Designing a nanobody against Weissella acylphosphatase

Target sequence: MTIQAIQVQVTGRVQGVGFRYFVKLEAKRLGLVGSATNQADGSVLALAQGEETVLADFIDFLTHRQPAPYGRVDAVQQKIVAVNPQLTRFETH

Starting nanobody: QVQLQESGGGLVQPGGSLRLSCAASGTSGLSSVVGWYRQAPGKERELVASIYPYDIPLYAESVEGRFTISRDNVKNTLYLQMNSLKPEDTAMYYCRDARTDSWGQGTQVTVSS

Modelled complex:
């Protein structure tokens, strides 16, 4: 069992369309902790921490499942980041 | 289950290159979530690079731009091309199949002048 953390920058029509709510809902269903935060450039920055196979499912969700009906994910950029053991929930900001 | 065997490690000078291979055998071959970890003496094992479904690569910041992960589904083999090697890259490198929680035995990479 291996806990990892990833950062995912999500670009597209992802602010003002309920996107962070749908991301939080899926992250909670998957048992992930972290955050989804609106950025000044119109993107959303997601931080997700959990088991590696679950992180893979989360990226698939962000990339291919178009979580917000009135939004559109155009691209994701991802990288591995340091685990923060203090995280206990998934928050939107 | 899958059995994993790494190869390609060795001693190399700083700035050099190595290509690691991880051959998978067993009933199913490589799964959709596979990657490379490394462990230097006295340190915790750390994730270096992974391939997720749809061949999406992820890299640790310390290796981004220098290492390239890839896989060959015909040969059932995972690769790590390591360029511009630094002494800090010295470690035992392990292949992992995350869906089966399978690990190889490791291959040593030593970067020293």
């Amino acid at each position: 069992m291996t806990i990892q953390a990833i950062q995912v920058q999500v670009t597209g029509r992802v602010q003002g369309v309920g996107f962070r709510y749908f991301v939080k809902l899926e992250a909670k269903r998957l048992g992930l902790v972290g955050s989804a935060t609106n950025q000044a450039d119109g993107s959303v920055l997601a931080l997700a921490q959990g088991e590696e196979t679950v992180l893979a499912d989360f990226i698939d969700f962000l990339t291919h499942r178009q979580p917000a009906p009135y939004g559109r994910v155009d691209a994701v950029q991802q990288k591995i980041v340091a685990v923060n053991p203090q995280l206990t929930r998934f928050e939107t900001h | 289950q899958v059995q994993l065997q790494e190869s390609g490690g060795g001693l190399v000078q700083p700035g050099g290159s190595l290509r690691l291979s991880c051959a998978a055998s067993g009933t199913s071959g490589l799964s959709s979530v596979v990657g490379w970890y490394r462990q230097a003496p006295g340190k915790e094992r750390e994730l270096v690079a992974s391939i997720y479904p749809y061949d999406i690569p992820l890299y640790a910041e310390s290796v981004e731009g220098r290492f390239t992960i890839s896989r060959d589904n015909v040969k059932n083999t995972l690769y790590l091309q390591m360029n511009s090697l630094k002494p800090e890259d010295t470690a035992m490198y392990y292949c992992r199949d995350a869906r089966t929680d399978s690990w190889g035995q490791g291959t040593q990479v030593t970067v020293s002048s």

The site spans a target helix (E52, T53, L55, A56, I59, D60), strand residues (Q4, I6, Q78, K79, I80) and loop residues T2 and V81. Numbering runs sequentially along each chain, not by an antibody scheme, and all substitutions are in the binder. Every structure and outcome here is predicted by a model, with nothing measured.

What does Y52N+L58F+D101I do to the starting design? It is predicted to weaken binding greatly. Binder Y52 originally lies against target E52, L55, A56 and I59, binder L58 meets target I6, Q78 and I80, and binder D101 is peripheral. The variant cannot be placed reliably, and no single substitution can be blamed.

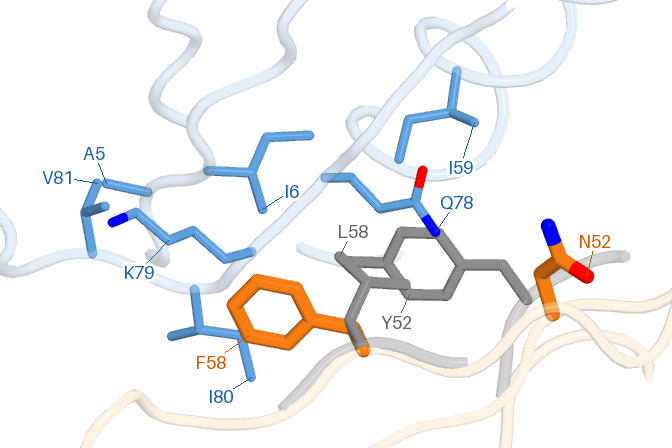
Y52N and L58F overlaid on the earlier pose near target I6, I59 and I80, with old side chains gray, new ones orange and target residues blue. Here and below, any dashes link polar atoms that lie close in one sampled model; the text counts only contacts that most of the models share.

How does Y59W+R99N+D101M compare with the start? It ranks far lower. In the start, binder Y59 forms a backbone hydrogen bond with target I80, and binder R99 a salt bridge with target D57. With no dependable pose for the variant, the cause stays open.

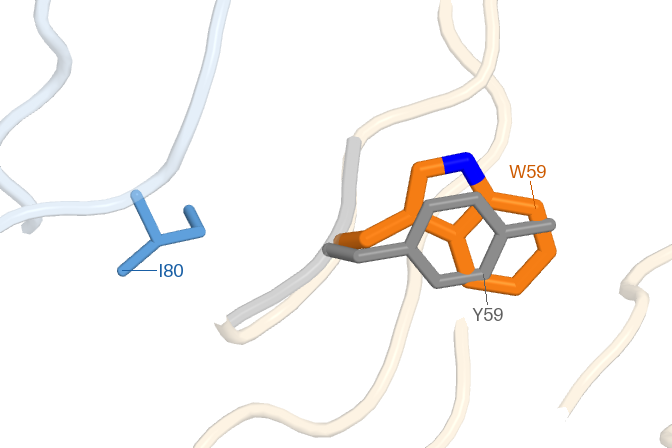
Y59W beside target I80.

What happens with I56T? It is predicted to strengthen binding and becomes the best design so far. Both side chains rest against target Q78, so the contacts do not explain the gain. A smaller, more polar residue may suit that glutamine neighbor.

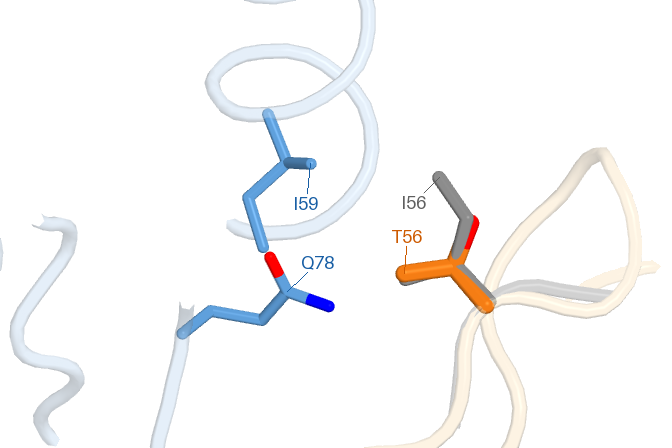
I56T with target I59 and Q78.

With T56 in the binder, how does S50N+Y52D+Y59F fare? It underperforms heavily in silico, leaving no trustworthy pose. Binder S50 had hydrogen-bonded to target E52, with binder Y52 alongside. An aspartate could repel that glutamate, but this step cannot separate the substitutions.

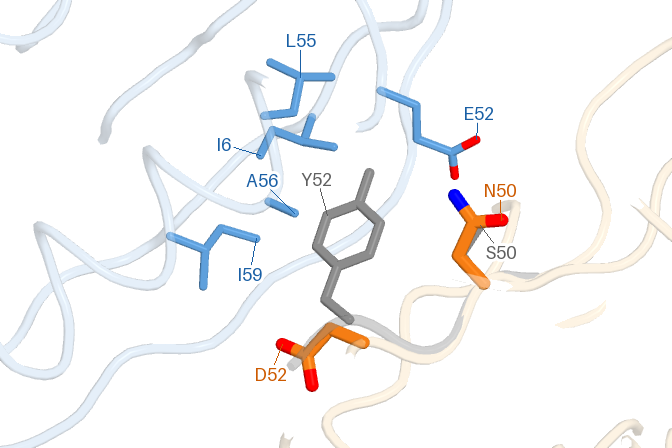
Y52D and S50N overlaid on the earlier pose near target E52, L55 and A56.

What is the effect of P57I? The modelled interaction gets much weaker. The backbone hydrogen bond to target Q78 survives, but binder V33, S50 and Y52 lose their contacts with target E52, despite new contacts elsewhere. Proline's rigidity may keep CDR2 aligned.

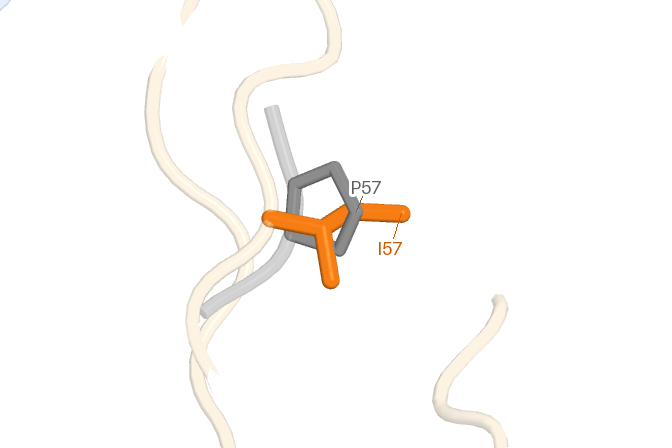
P57I, with no target residue close enough to be drawn.

Where does Y54F+Y59E+R99T land? It ranks higher, and all three are carried forward. Binder F54 still meets target H64, and binder E59 keeps the backbone bond to target I80. Binder T99 only grazes target T53, giving up the salt bridge to target D57. Meanwhile, binder Y52 gains a hydrogen bond to target E52, and binder V33 and A60 reach target T53 and I80, respectively. The credit belongs to the set.

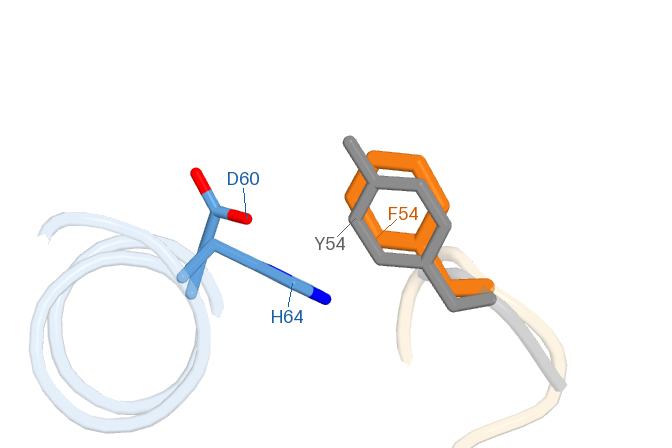
Y54F with target D60 and H64.

What follows from adding T56Y+P57H+T99Q? The combination is predicted to diminish binding sharply, and its placement is uncertain. It replaces both binder T56 and P57, which engaged target Q78, as well as the marginal T99. Losing proline may contribute, given P57I.

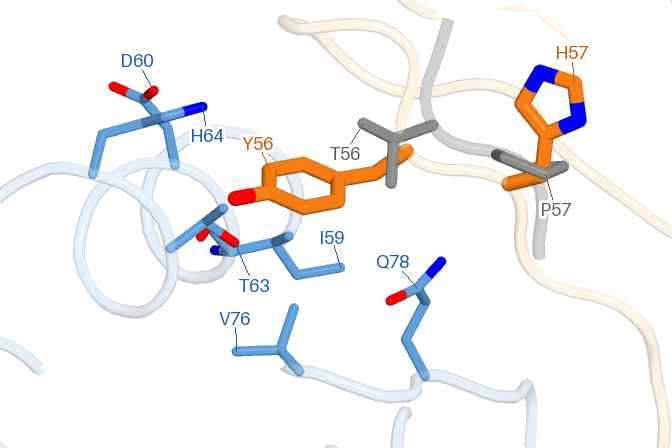
T56Y and P57H overlaid on the earlier pose near target I59, T63 and Q78.

How does T99I do alone? It ranks far below the best design so far, with no reliable pose. Threonine's faint contact with target T53 does not explain so large a drop. This CDR3 position may prefer a polar side chain.

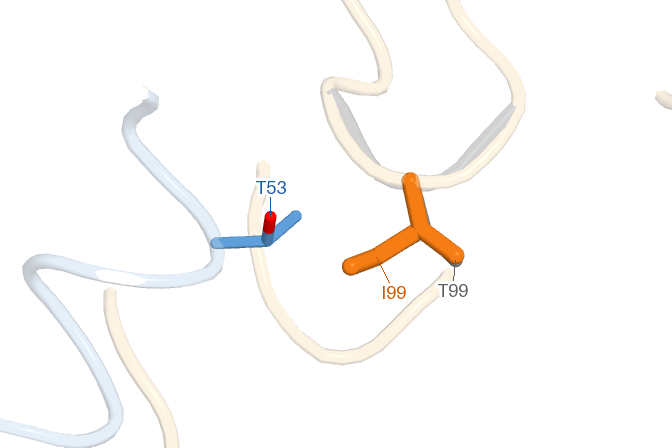
T99I overlaid on the earlier pose beside target T53.

What about P57Y? Predicted binding weakens drastically, and the model cannot settle on a complex. Binder P57 had bonded to target Q78 through its backbone. As with isoleucine, the inference is that the loop needs proline's shape.

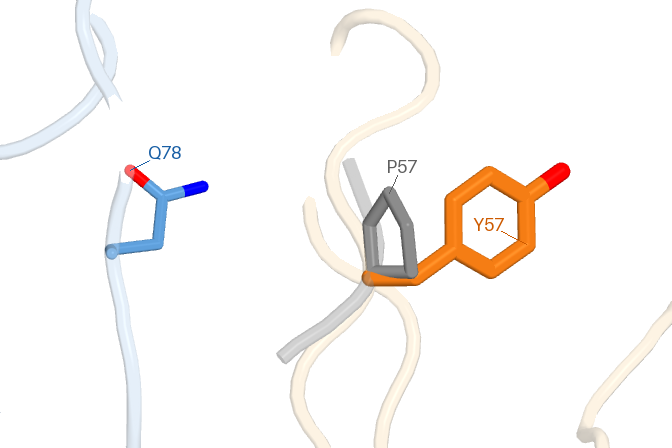
P57Y near target Q78.

What does T56Q change? The modelled interaction becomes far weaker. Where threonine sat against target Q78, glutamine only brushes target I59, T63, V76 and Q78, and binder P57 loses its bond to Q78. A short, branched side chain seems to let the backbones approach better.

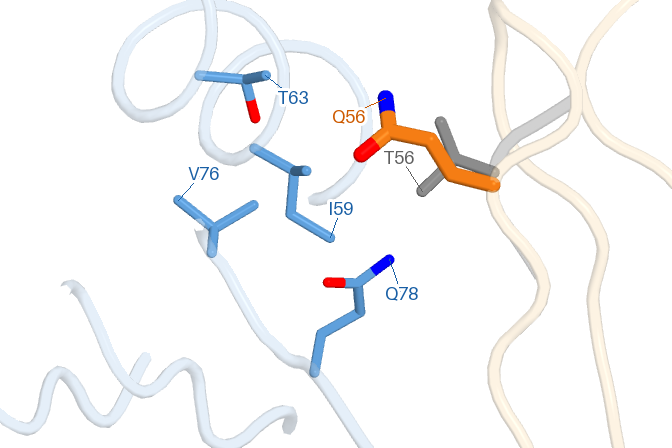
T56Q among target I59, T63, V76 and Q78.

How does P53N fare? It is predicted to boost binding and joins the best design so far. Proline hardly reached target A56, whereas asparagine nestles against it and hydrogen-bonds to its backbone. That added grip on the helix probably outweighs the lost contact between binder F54 and target H64.

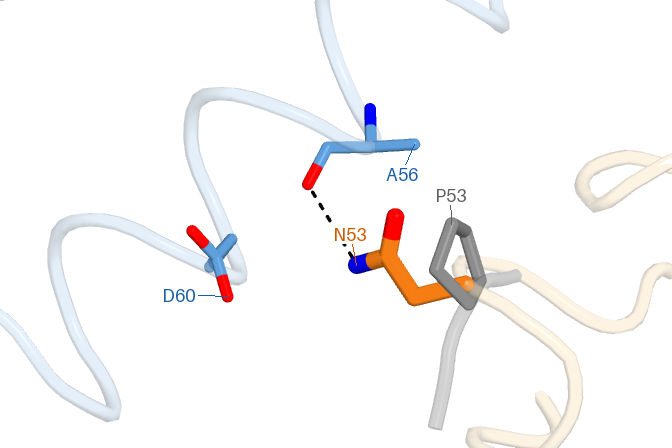
P53N with target A56 and D60.

What does Y52D do by itself? It ranks far lower and yields no credible pose. The tyrosine had hydrogen-bonded to target E52 while covering L55, A56 and I59. Aspartate likely leaves that hydrophobic patch bare and brings like charges together.

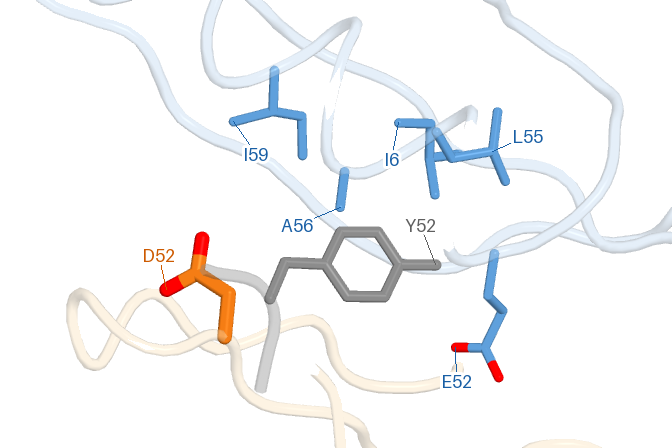
Y52D overlaid on the earlier pose near target E52, L55, A56 and I59.

What is the result of R96S? It is predicted to weaken binding severely, again without a dependable pose. Binder R96 had formed a salt bridge with target E52. Serine is short and neutral, so the glutamate presumably loses its counter-charge.

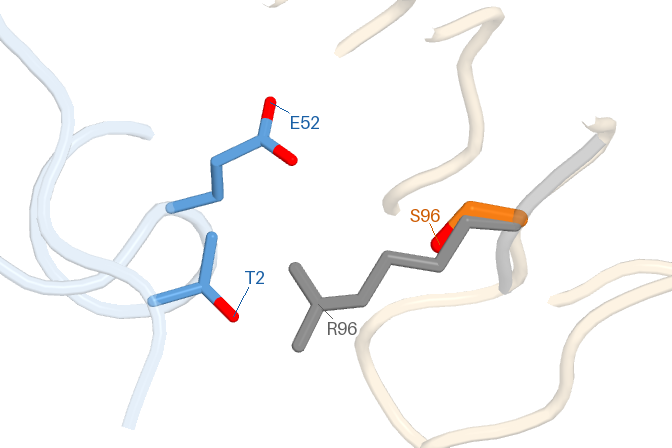
R96S overlaid on the earlier pose near target T2 and E52.

How does S50M compare? It underperforms in silico. Methionine touches target E52 but gives up serine's hydrogen bond, and binder V33 and L47 lose contact with that glutamate. New hydrogen bonds to target T2 and Q4 apparently do not compensate, suggesting that a small hydroxyl fits better.

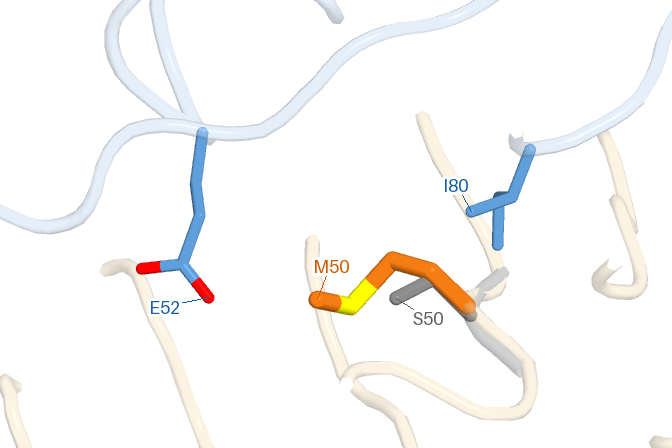
S50M with target E52 and I80.

What does E59A bring? Its rank is essentially unchanged, so the binder keeps E59. The backbone bond to target I80 persists, although binder E61 loses contacts with target I80 and V81, and binder E64 its salt bridge to target K79. The glutamate side chain at binder position 59 appears dispensable.

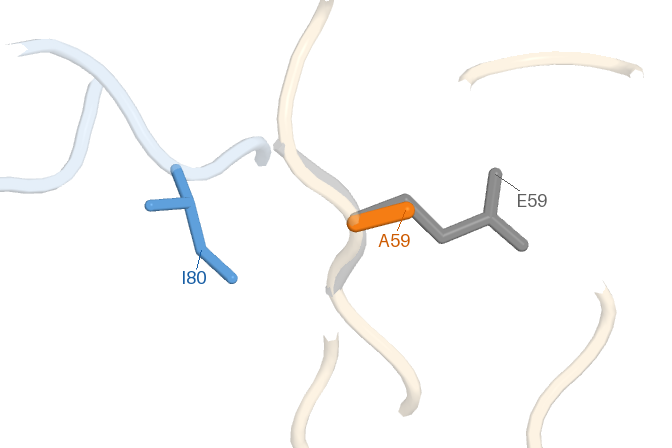
E59A beside target I80.

What happens with Y52F? The modelled interaction gets weaker. Phenylalanine keeps the ring contacts and adds target I6, but cannot hydrogen-bond to target E52. Binder P57 also loses its bond to target Q78. With Y52D, this suggests that both ring and hydroxyl matter.

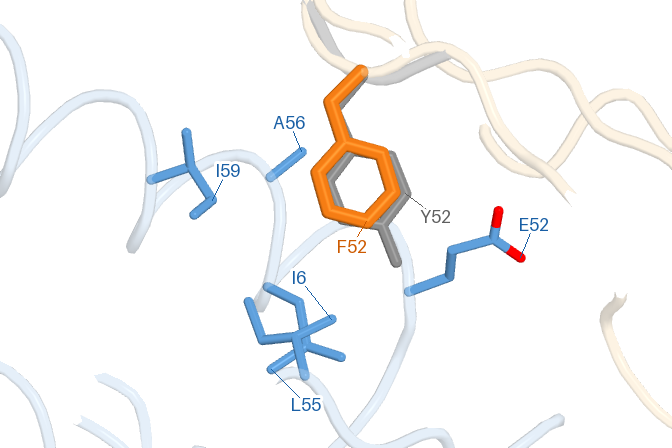
Y52F with target I6, E52, L55, A56 and I59.

The best design overall carries P53N+Y54F+I56T+Y59E+R99T. It ranks far above the start, and its interface is predicted with confidence.

Final nanobody: QVQLQESGGGLVQPGGSLRLSCAASGTSGLSSVVGWYRQAPGKERELVASIYNFDTPLEAESVEGRFTISRDNVKNTLYLQMNSLKPEDTAMYYCRDATTDSWGQGTQVTVSS

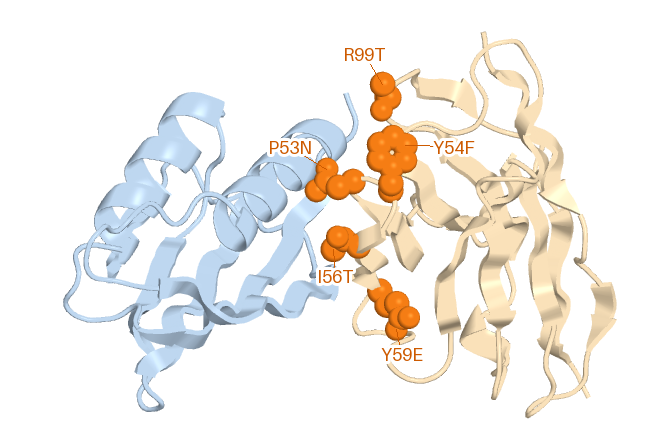
The final complex, with the target pale blue, the binder pale orange and side chains that differ from the start as orange spheres.

The predictions favor a binder that surrounds target E52 with polar partners: a positive charge from R96 and hydroxyls from Y37, S50 and Y52. Along the helix, they favor the ring of binder Y52 over target L55, A56 and I59, and an asparagine at binder 53 bonding to the backbone of target A56.

On the strand side, the preferred arrangement has a short threonine at binder 56, proline at 57, and hydrophobic L47 and L58 against target I80. Binder 59 bonds through its backbone and accepts glutamate or alanine. The predictions argue against aspartate or phenylalanine at binder 52, methionine at 50, a long side chain at 56, isoleucine at 99, and replacing P57 or R96.